Scientist: The target is a sensory transduction regulator from Alphaproteobacteria: MTTLSTGHSEIISQNPVDLAEELAGANDWAVERHGEDELTMFISGQYTDLQFRVFWREDFKTLQFACLFDLKVPEGRRADIYRVLGMINERMWIGHFEYWSEEDALLFRHASLVGDPLIGAIGEEHMVTMVETALGECERFYPVFQFVMWGGQSPEEAIESAMLECAGTA

The starting design is an 81-residue minibinder: SLEKELADVEEEMYKLLKRKFPKLKQEVDDFDEEIKANPGDDVDERIAAFDAKMVKKYGKLFELYKAFLKRIAELKEAIAQ

Folding the sequences together gives this model.
């Protein structure tokens, strides 16, 4: 039953993938939808294209999303990538970056456990905030990964380079 | 192998340049040619001025491009040994 006070069906939506698809439409992002529970949004970032994947597990009331960079980690740089991930993640408020070794992918990942559909349902504003936060962190830290993978920098050098830019642009 | 790593770094540099900053490479190449054609005692000063201009114009992208060029040079030197 929709509420009497709105023509918007946000309150009765039980599938946050529908909300993500609406967000993608509002931003003119191309999408691929895989059943009811999975959406991929294709987003043109400043440095690279990003694949933003949304996964909904209705049986566990779990929303997961992952934002994958369009890049591969060279095998000889994996140890330093793991080190820099630790250094990046200690600076993170929400979510984390990880290397998904089975797929050779660097990504931002976040998951929410939604215990009660009525109380914990993901609303439009929460979806927007989660997506914007993930994209912002991906843009902020993409240069760090590139400095380490292809720029010949140590994790320490790459982090310091990225932090200097932030301090200068406040 | 070093040859594979060199090819991969060059490919990543190409992707970055092609995406949104096609003029960056040309500006760097033009400056390099100008330095070659007009060597002088003020080369370090001219390089510093160019770098400052490029950081202002391109920010972190210029720093990435410089890191790629440096890495490419290192790999070519290592391969030649």
């Amino acid at each position: 039953m929709t509420t009497l006070s709105t023509g918007h069906s946000e309150i009765i939506s039980q599938n946050p993938v529908d909300l993500a698809e609406e967000l993608a439409g509002a931003n003119d992002w191309a999408v691929e939808r895989h059943g009811e529970d999975e959406l991929t949004m294709f987003i043109s970032g400043q440095y690279t294209d990003l694949q933003f994947r949304v996964f909904w597990r209705e049986d566990f009331k779990t929303l997961q999303f992952a934002c994958l960079f369009d890049l591969k980690v060279p095998e000889g740089r994996r140890a330093d990538i793991y080190r820099v991930l630790g250094m990046i993640n200690e600076r993170m408020w929400i979510g984390h970056f990880e290397y998904w070794s089975e797929e050779d992918a660097l990504l931002f990942r976040h998951a929410s456990l939604v215990g009660d559909p009525l109380i914990g349902a993901i609303g439009e504003e929460h979806m927007v905030t989660m997506v914007e936060t993930a994209l912002g962190e991906c843009e902020r830290f993409y240069p760090v990964f590139q400095f380490v993978m292809w720029g010949g920098q140590s994790p320490e050098e790459a982090i310091e380079s990225a932090m200097l830019e932030c301090a200068g642009t406040a | 192998s070093l040859e594979k790593e060199l090819a991969d770094v060059e490919e990543e540099m190409y992707k970055l340049l092609k995406r949104k900053f096609p003029k960056l490479k040309q500006e760097v190449d033009d400056f390099d040619e100008e330095i070659k054609a007009n060597p002088g005692d003020d080369v370090d000063e001219r390089i510093a001025a160019f770098d400052a201009k490029m950081v202002k114009k391109y920010g972190k992208l210029f720093e990435l491009y410089k890191a790629f060029l440096k890495r490419i040079a290192e790999l070519k030197e290592a391969i030649a040994q």

How does it sit?

Colleague: Its first and fourth helices face the target. From the first, Asp8, Val9 and Glu12 rest against target Trp150, while Leu16, Arg19 and Lys20 meet the target's Ser44–Asp49 stretch. The fourth lies along target Pro143, Gln146, Phe147 and Trp150. All structures and outcomes here are model predictions, and experiments might disagree.

Scientist: Is it true that Glu12→Ala with Arg71→Ala weakens binding?

Colleague: Yes, predicted binding falls sharply. Binder Glu12 loses the side chain that leans on target Trp150, and Arg71 the one that grazes it. No reliable pose emerges, and neither mutation can be singled out.

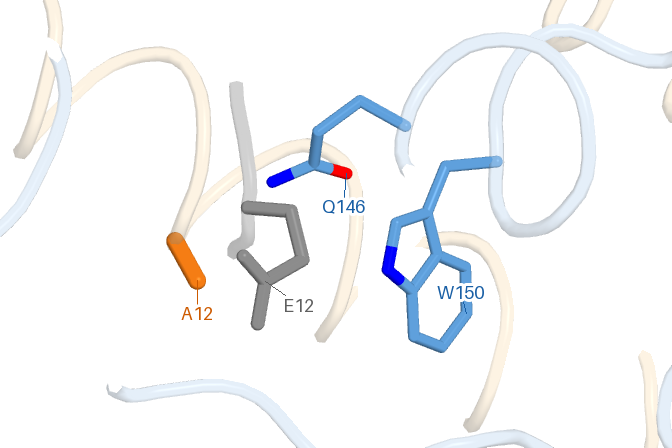
Glu12→Ala overlaid on the starting pose near target Gln146 and Trp150, with the old side chain gray, the new orange and the target blue. Dashes in these pictures mark polar contacts in a single prediction; the text follows the consensus of the predictions, so the two can differ.

Scientist: How would you categorise Leu64→Arg?

Colleague: Strongly affinity-reducing, by prediction, with no trustworthy pose. Leucine nestles among target Tyr47, Pro143, Gln146 and Phe147, a largely nonpolar pocket that probably cannot accommodate a long, charged side chain.

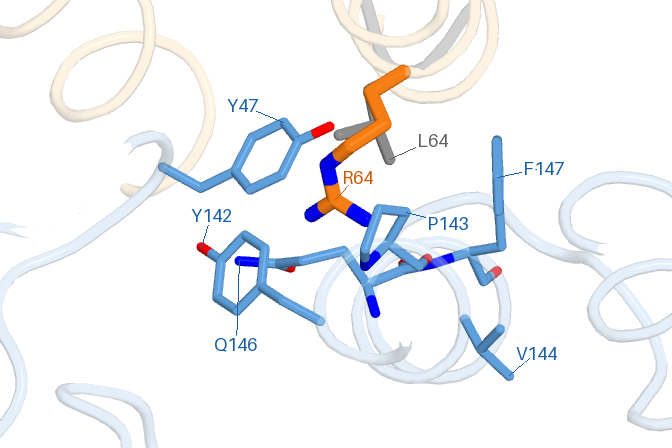
Leu64→Arg overlaid on the starting pose near target Tyr47, Pro143 and Phe147.

Scientist: Does the candidate with Arg19→His, Ala67→Asn and Arg71→Met outperform the start?

Colleague: No, it is predicted to underperform badly, and its placement is uncertain. Histidine is unlikely to reproduce Arg19's salt bridge to target Asp49, and asparagine may crowd target Phe147 and Gly151, but the three effects are inseparable.

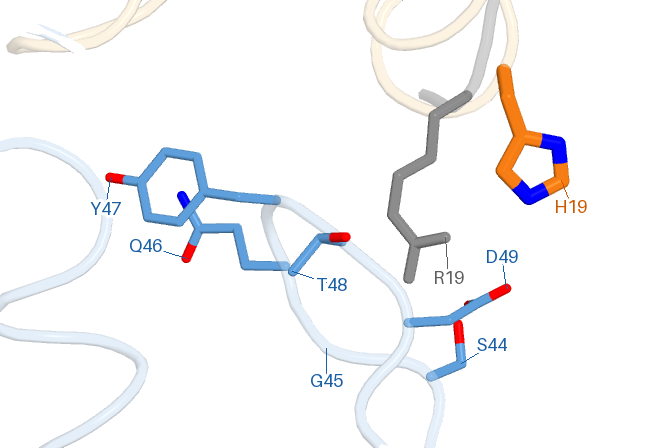
Arg19→His overlaid on the starting pose near target Ser44, Thr48 and Asp49.

Scientist: Is binding worse or better with Lys20→Ala?

Colleague: Neither, the predictions say, so lysine stays. Its hydrogen bond to the backbone of target Gly45 disappears and alanine only brushes Gln46, suggesting that bond is dispensable.

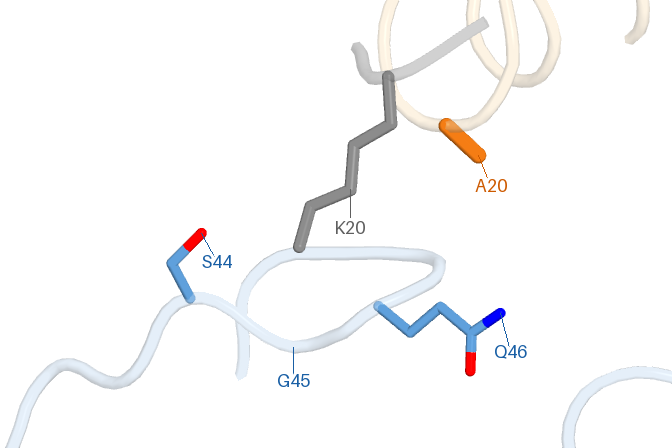
Lys20→Ala beside target Ser44, Gly45 and Gln46.

Scientist: Does Lys60→Met hold the target more tightly?

Colleague: Seemingly yes, in the model, making it the best design so far. Methionine keeps lysine's contacts with target Pro143, Phe147 and Glu165 and adds Ala162. An uncharged, flexible chain plausibly suits those mostly nonpolar neighbours.

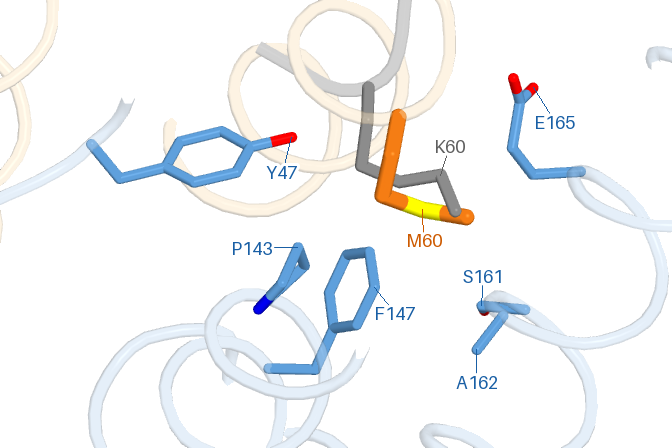
Lys60→Met among target Pro143, Phe147, Ala162 and Glu165.

Scientist: Which binds more tightly, that design or one adding Glu12→His and Arg71→Asn?

Colleague: The new candidate, by prediction, so both carry forward. His12 still rests on target Trp150 and gains a hydrogen bond to Gln146. Asn71 keeps arginine's contact with target Gly151, reaches Gly152 and hydrogen-bonds to Trp150's backbone. A short amide seems suited to that exposed backbone, though either mutation could explain the gain.

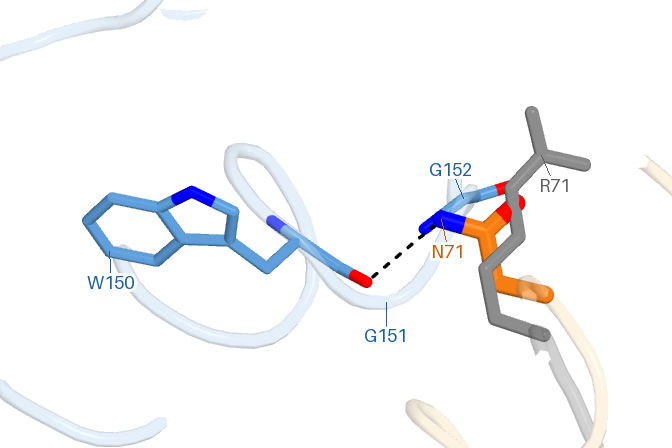
Arg71→Asn beside target Trp150, Gly151 and Gly152.

Scientist: Am I right that Glu63→Leu with Ala67→Glu binds more poorly?

Colleague: Yes, far more poorly in the prediction. Yet Leu63 sits more fully against target Phe147, and Glu67 adds a hydrogen bond to target Gln153. Those contacts don't explain the drop; a charge against Phe147's ring may be costly.

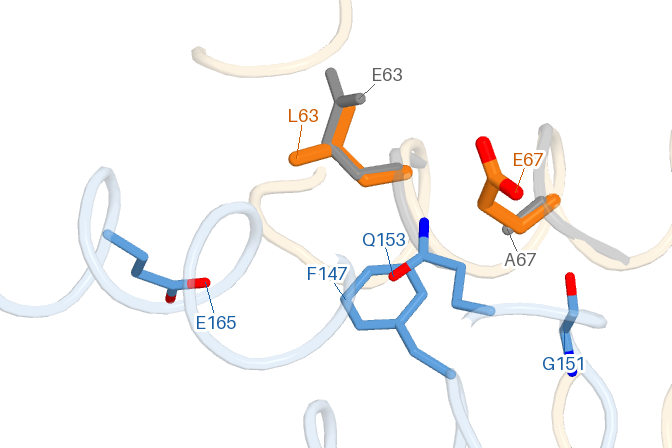
Ala67→Glu and Glu63→Leu near target Phe147, Gln153 and Glu165.

Scientist: How would you classify Met13→Ala, Lys57→Arg and Leu64→Val together?

Colleague: As greatly reducing predicted affinity. The binder shifts, and Val64 loses leucine's hold on target Pro143, Gln146 and Phe147. Binder positions 13 and 57 make no lasting target contact, though indirect effects remain possible.

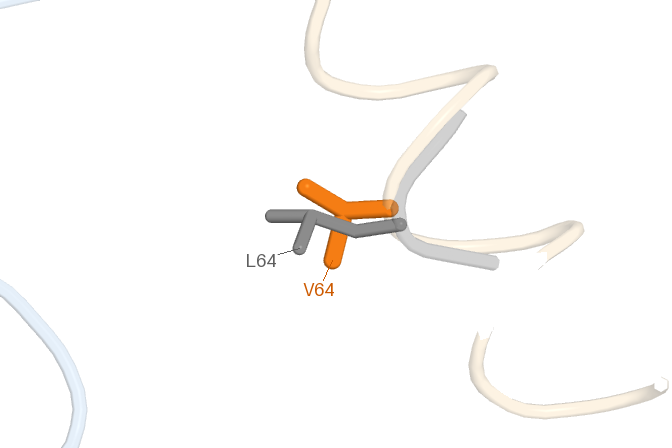
Leu64→Val, with the old binder overlaid on the new pose.

Scientist: Do Leu61→Tyr, Glu63→Leu and Phe68→Met beat the best design so far?

Colleague: Yes, they are predicted to, and all three are kept. The binder resettles. Tyr61 rests against target Tyr47, which leucine only grazed, and Leu63 covers target Phe147 and Glu165. Met68 retains target Trp150 but gives up Gln146 and Gly151. Broader nonpolar packing may help, with no single mutation proven responsible. Leu63's presence here also points to Glu67 as the earlier problem.

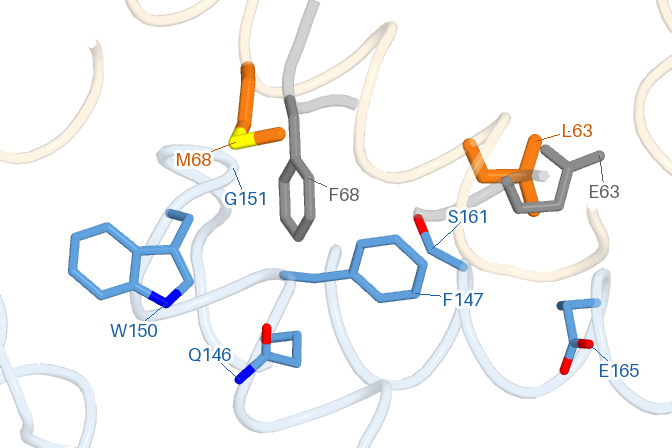
Phe68→Met and Glu63→Leu near target Phe147, Trp150 and Glu165.

Scientist: Is binding better or worse with Lys57→Arg alone?

Colleague: Predicted binding is essentially unchanged, so it is not adopted. This third-helix position keeps its charge and makes no steady target contact either way.

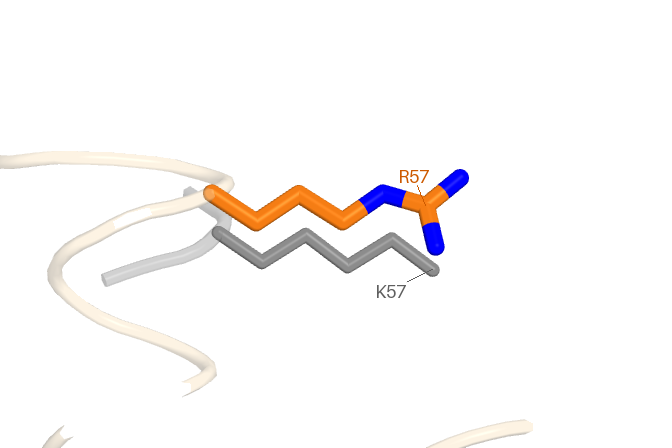
Lys57→Arg on the binder.

Scientist: Does Leu64→Val alone tighten the grip?

Colleague: Seemingly not; the modelled grip loosens. Valine still touches target Gln146 and Phe147 and adds Pro143, but the binder moves and its Met60 loses target Tyr47 and Gln146. The shorter, branched side chain may seat the helix less well.

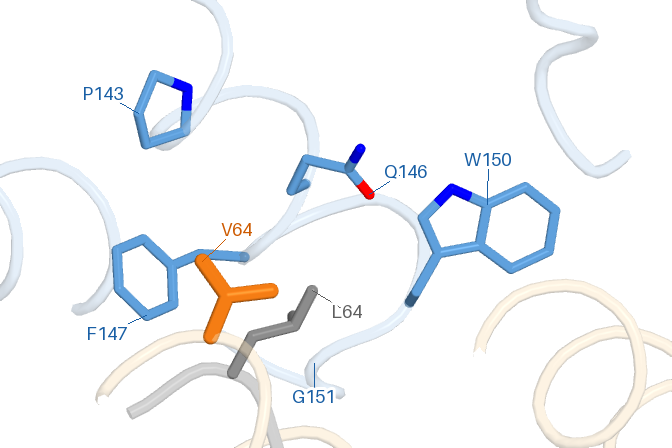
Leu64→Val beside target Pro143, Gln146 and Phe147.

Scientist: Compare Lys56→Ala with the best design so far: which binds more tightly?

Colleague: Neither; their predictions look equivalent, and lysine stays. Neither side chain engages the target from this spot on the third helix.

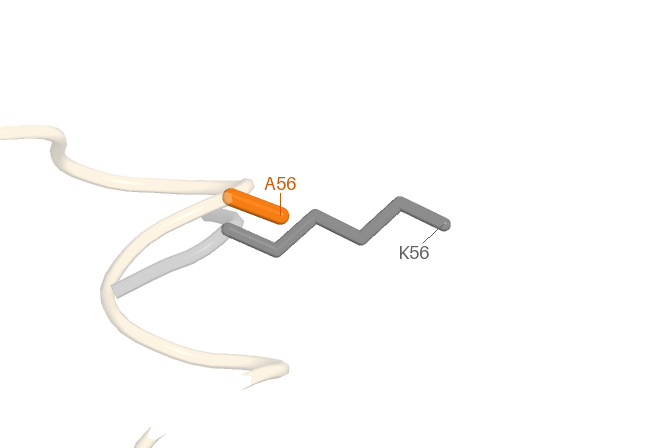
Lys56→Ala on the binder.

Scientist: Is it true that Asp51→Asn weakens binding?

Colleague: No, predicted binding is comparable, and aspartate stays. The mutation removes a third-helix charge that has no steady partner on the target.

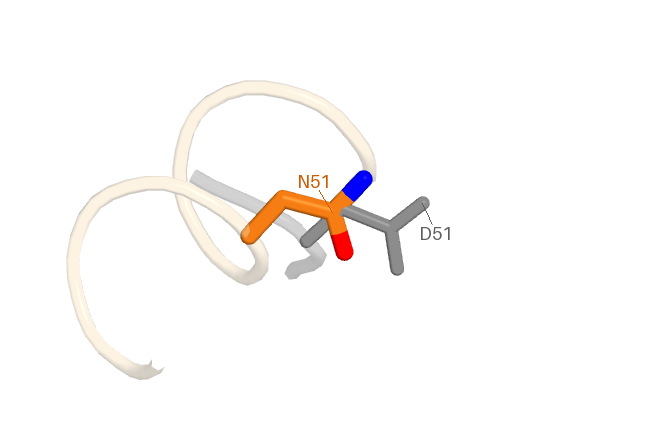
Asp51→Asn on the binder.

Scientist: Which category fits Gly59→Arg with Asn71→Phe?

Colleague: Affinity-reducing, as modelled. Arg59, in a binder loop, meets target Glu165, which glycine only skims. Phe71 still touches target Gly151 and Gly152 but cannot make asparagine's hydrogen bond to Trp150's backbone. That loss, or giving up glycine's flexibility, could be responsible.

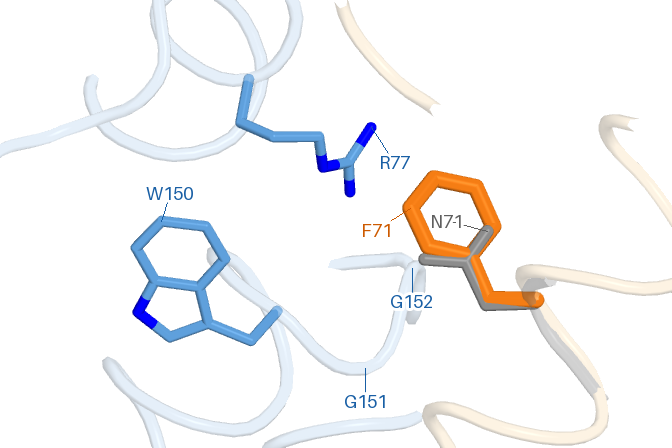
Asn71→Phe near target Trp150, Gly151 and Gly152.

Scientist: Does Ala78→Gln outperform the best design so far?

Colleague: No, they are predicted to perform alike, so alanine remains. The position lies beyond the part of the fourth helix that engages the target.

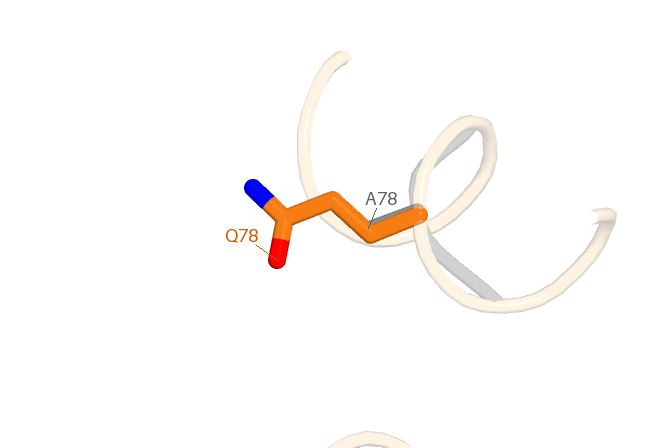
Ala78→Gln on the binder.

Scientist: Is binding worse or better with Met60→Lys and Tyr61→Leu?

Colleague: Much worse, by prediction. With these starting residues restored, the binder shifts. Leu61 still touches target Tyr47, but Lys60 loses target Tyr47, Gln146 and Glu165, and a hydrogen bond to Ala162's backbone evidently doesn't compensate. This fits methionine's earlier benefit, though losing the tyrosine may also matter.

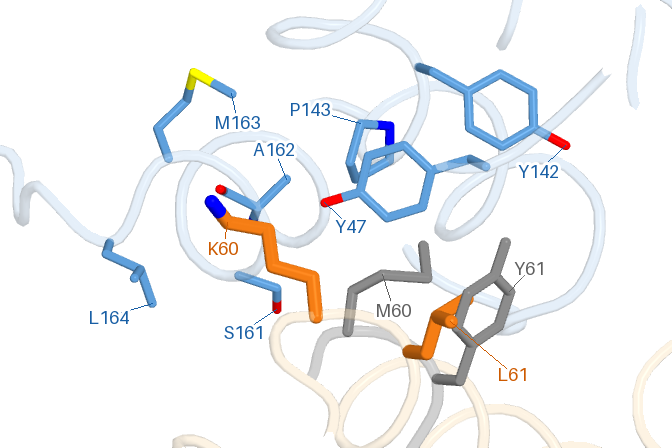
Met60→Lys and Tyr61→Leu near target Tyr47, Pro143 and Ala162.

Scientist: Does Lys57→Arg with Leu64→Val hold on more tightly?

Colleague: Seemingly not; predicted binding weakens. Val64 keeps target Gln146 and Phe147, but binder Met60 again loses Gln146. Arg57 makes no steady contact and is neutral alone, so valine is the likely cause.

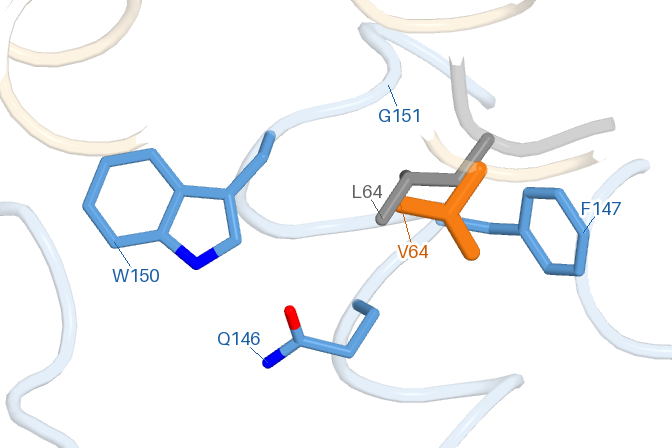
Leu64→Val beside target Gln146 and Phe147.

Scientist: Which binds more tightly, Leu63→Ala or the best design so far?

Colleague: Neither, in the predictions, so leucine stays. Alanine keeps target Phe147 and lets go of Glu165, suggesting that bulk is optional here.

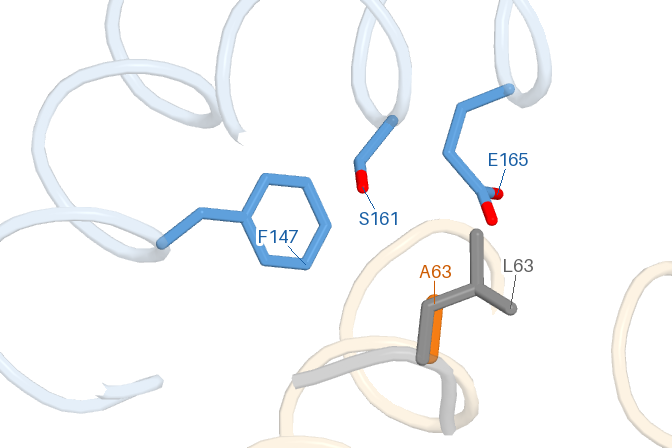
Leu63→Ala near target Phe147 and Glu165.

Scientist: So which design is best overall?

Colleague: The one carrying Glu12→His, Lys60→Met, Leu61→Tyr, Glu63→Leu, Phe68→Met and Arg71→Asn. It is predicted to bind far better than the start, with a confidently modelled interface. Its sequence is: SLEKELADVEEHMYKLLKRKFPKLKQEVDDFDEEIKANPGDDVDERIAAFDAKMVKKYGMYFLLYKAMLKNIAELKEAIAQ

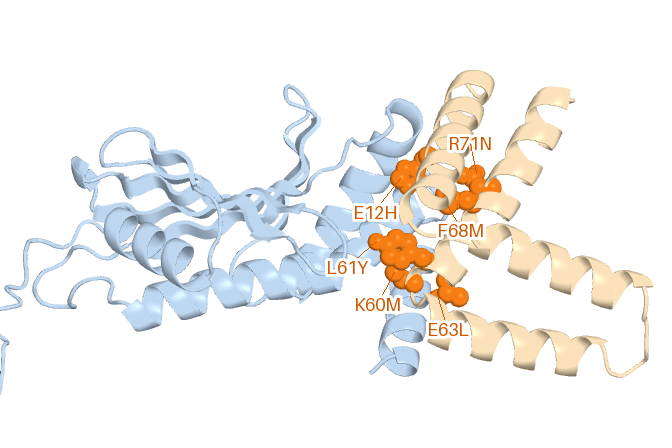
The final complex, with the target pale blue, the binder pale orange and the changed side chains as orange spheres.

Scientist: What does this target want from a binder?

Colleague: The predictions favor a largely nonpolar fourth helix spanning target Tyr47, Pro143, Gln146, Phe147 and Trp150. The clearest preferences are binder Met60 over lysine, and Leu64 over valine or arginine. The remaining choices arrive in groups, so are less certain: aromatic Tyr61 against target Tyr47, small Ala67 against target Gly151, and Met68 against target Trp150. Binder His12 and Asn71 add hydrogen bonds to that tryptophan, while binder position 63 accepts leucine or alanine.

The predictions argue against charge at binder positions 60 and 64 and, more tentatively, against larger polar residues at 67 or losing the hydrogen bond at 71. The mutations tried at binder positions 20, 51, 56, 57 and 78 offer no predicted gain.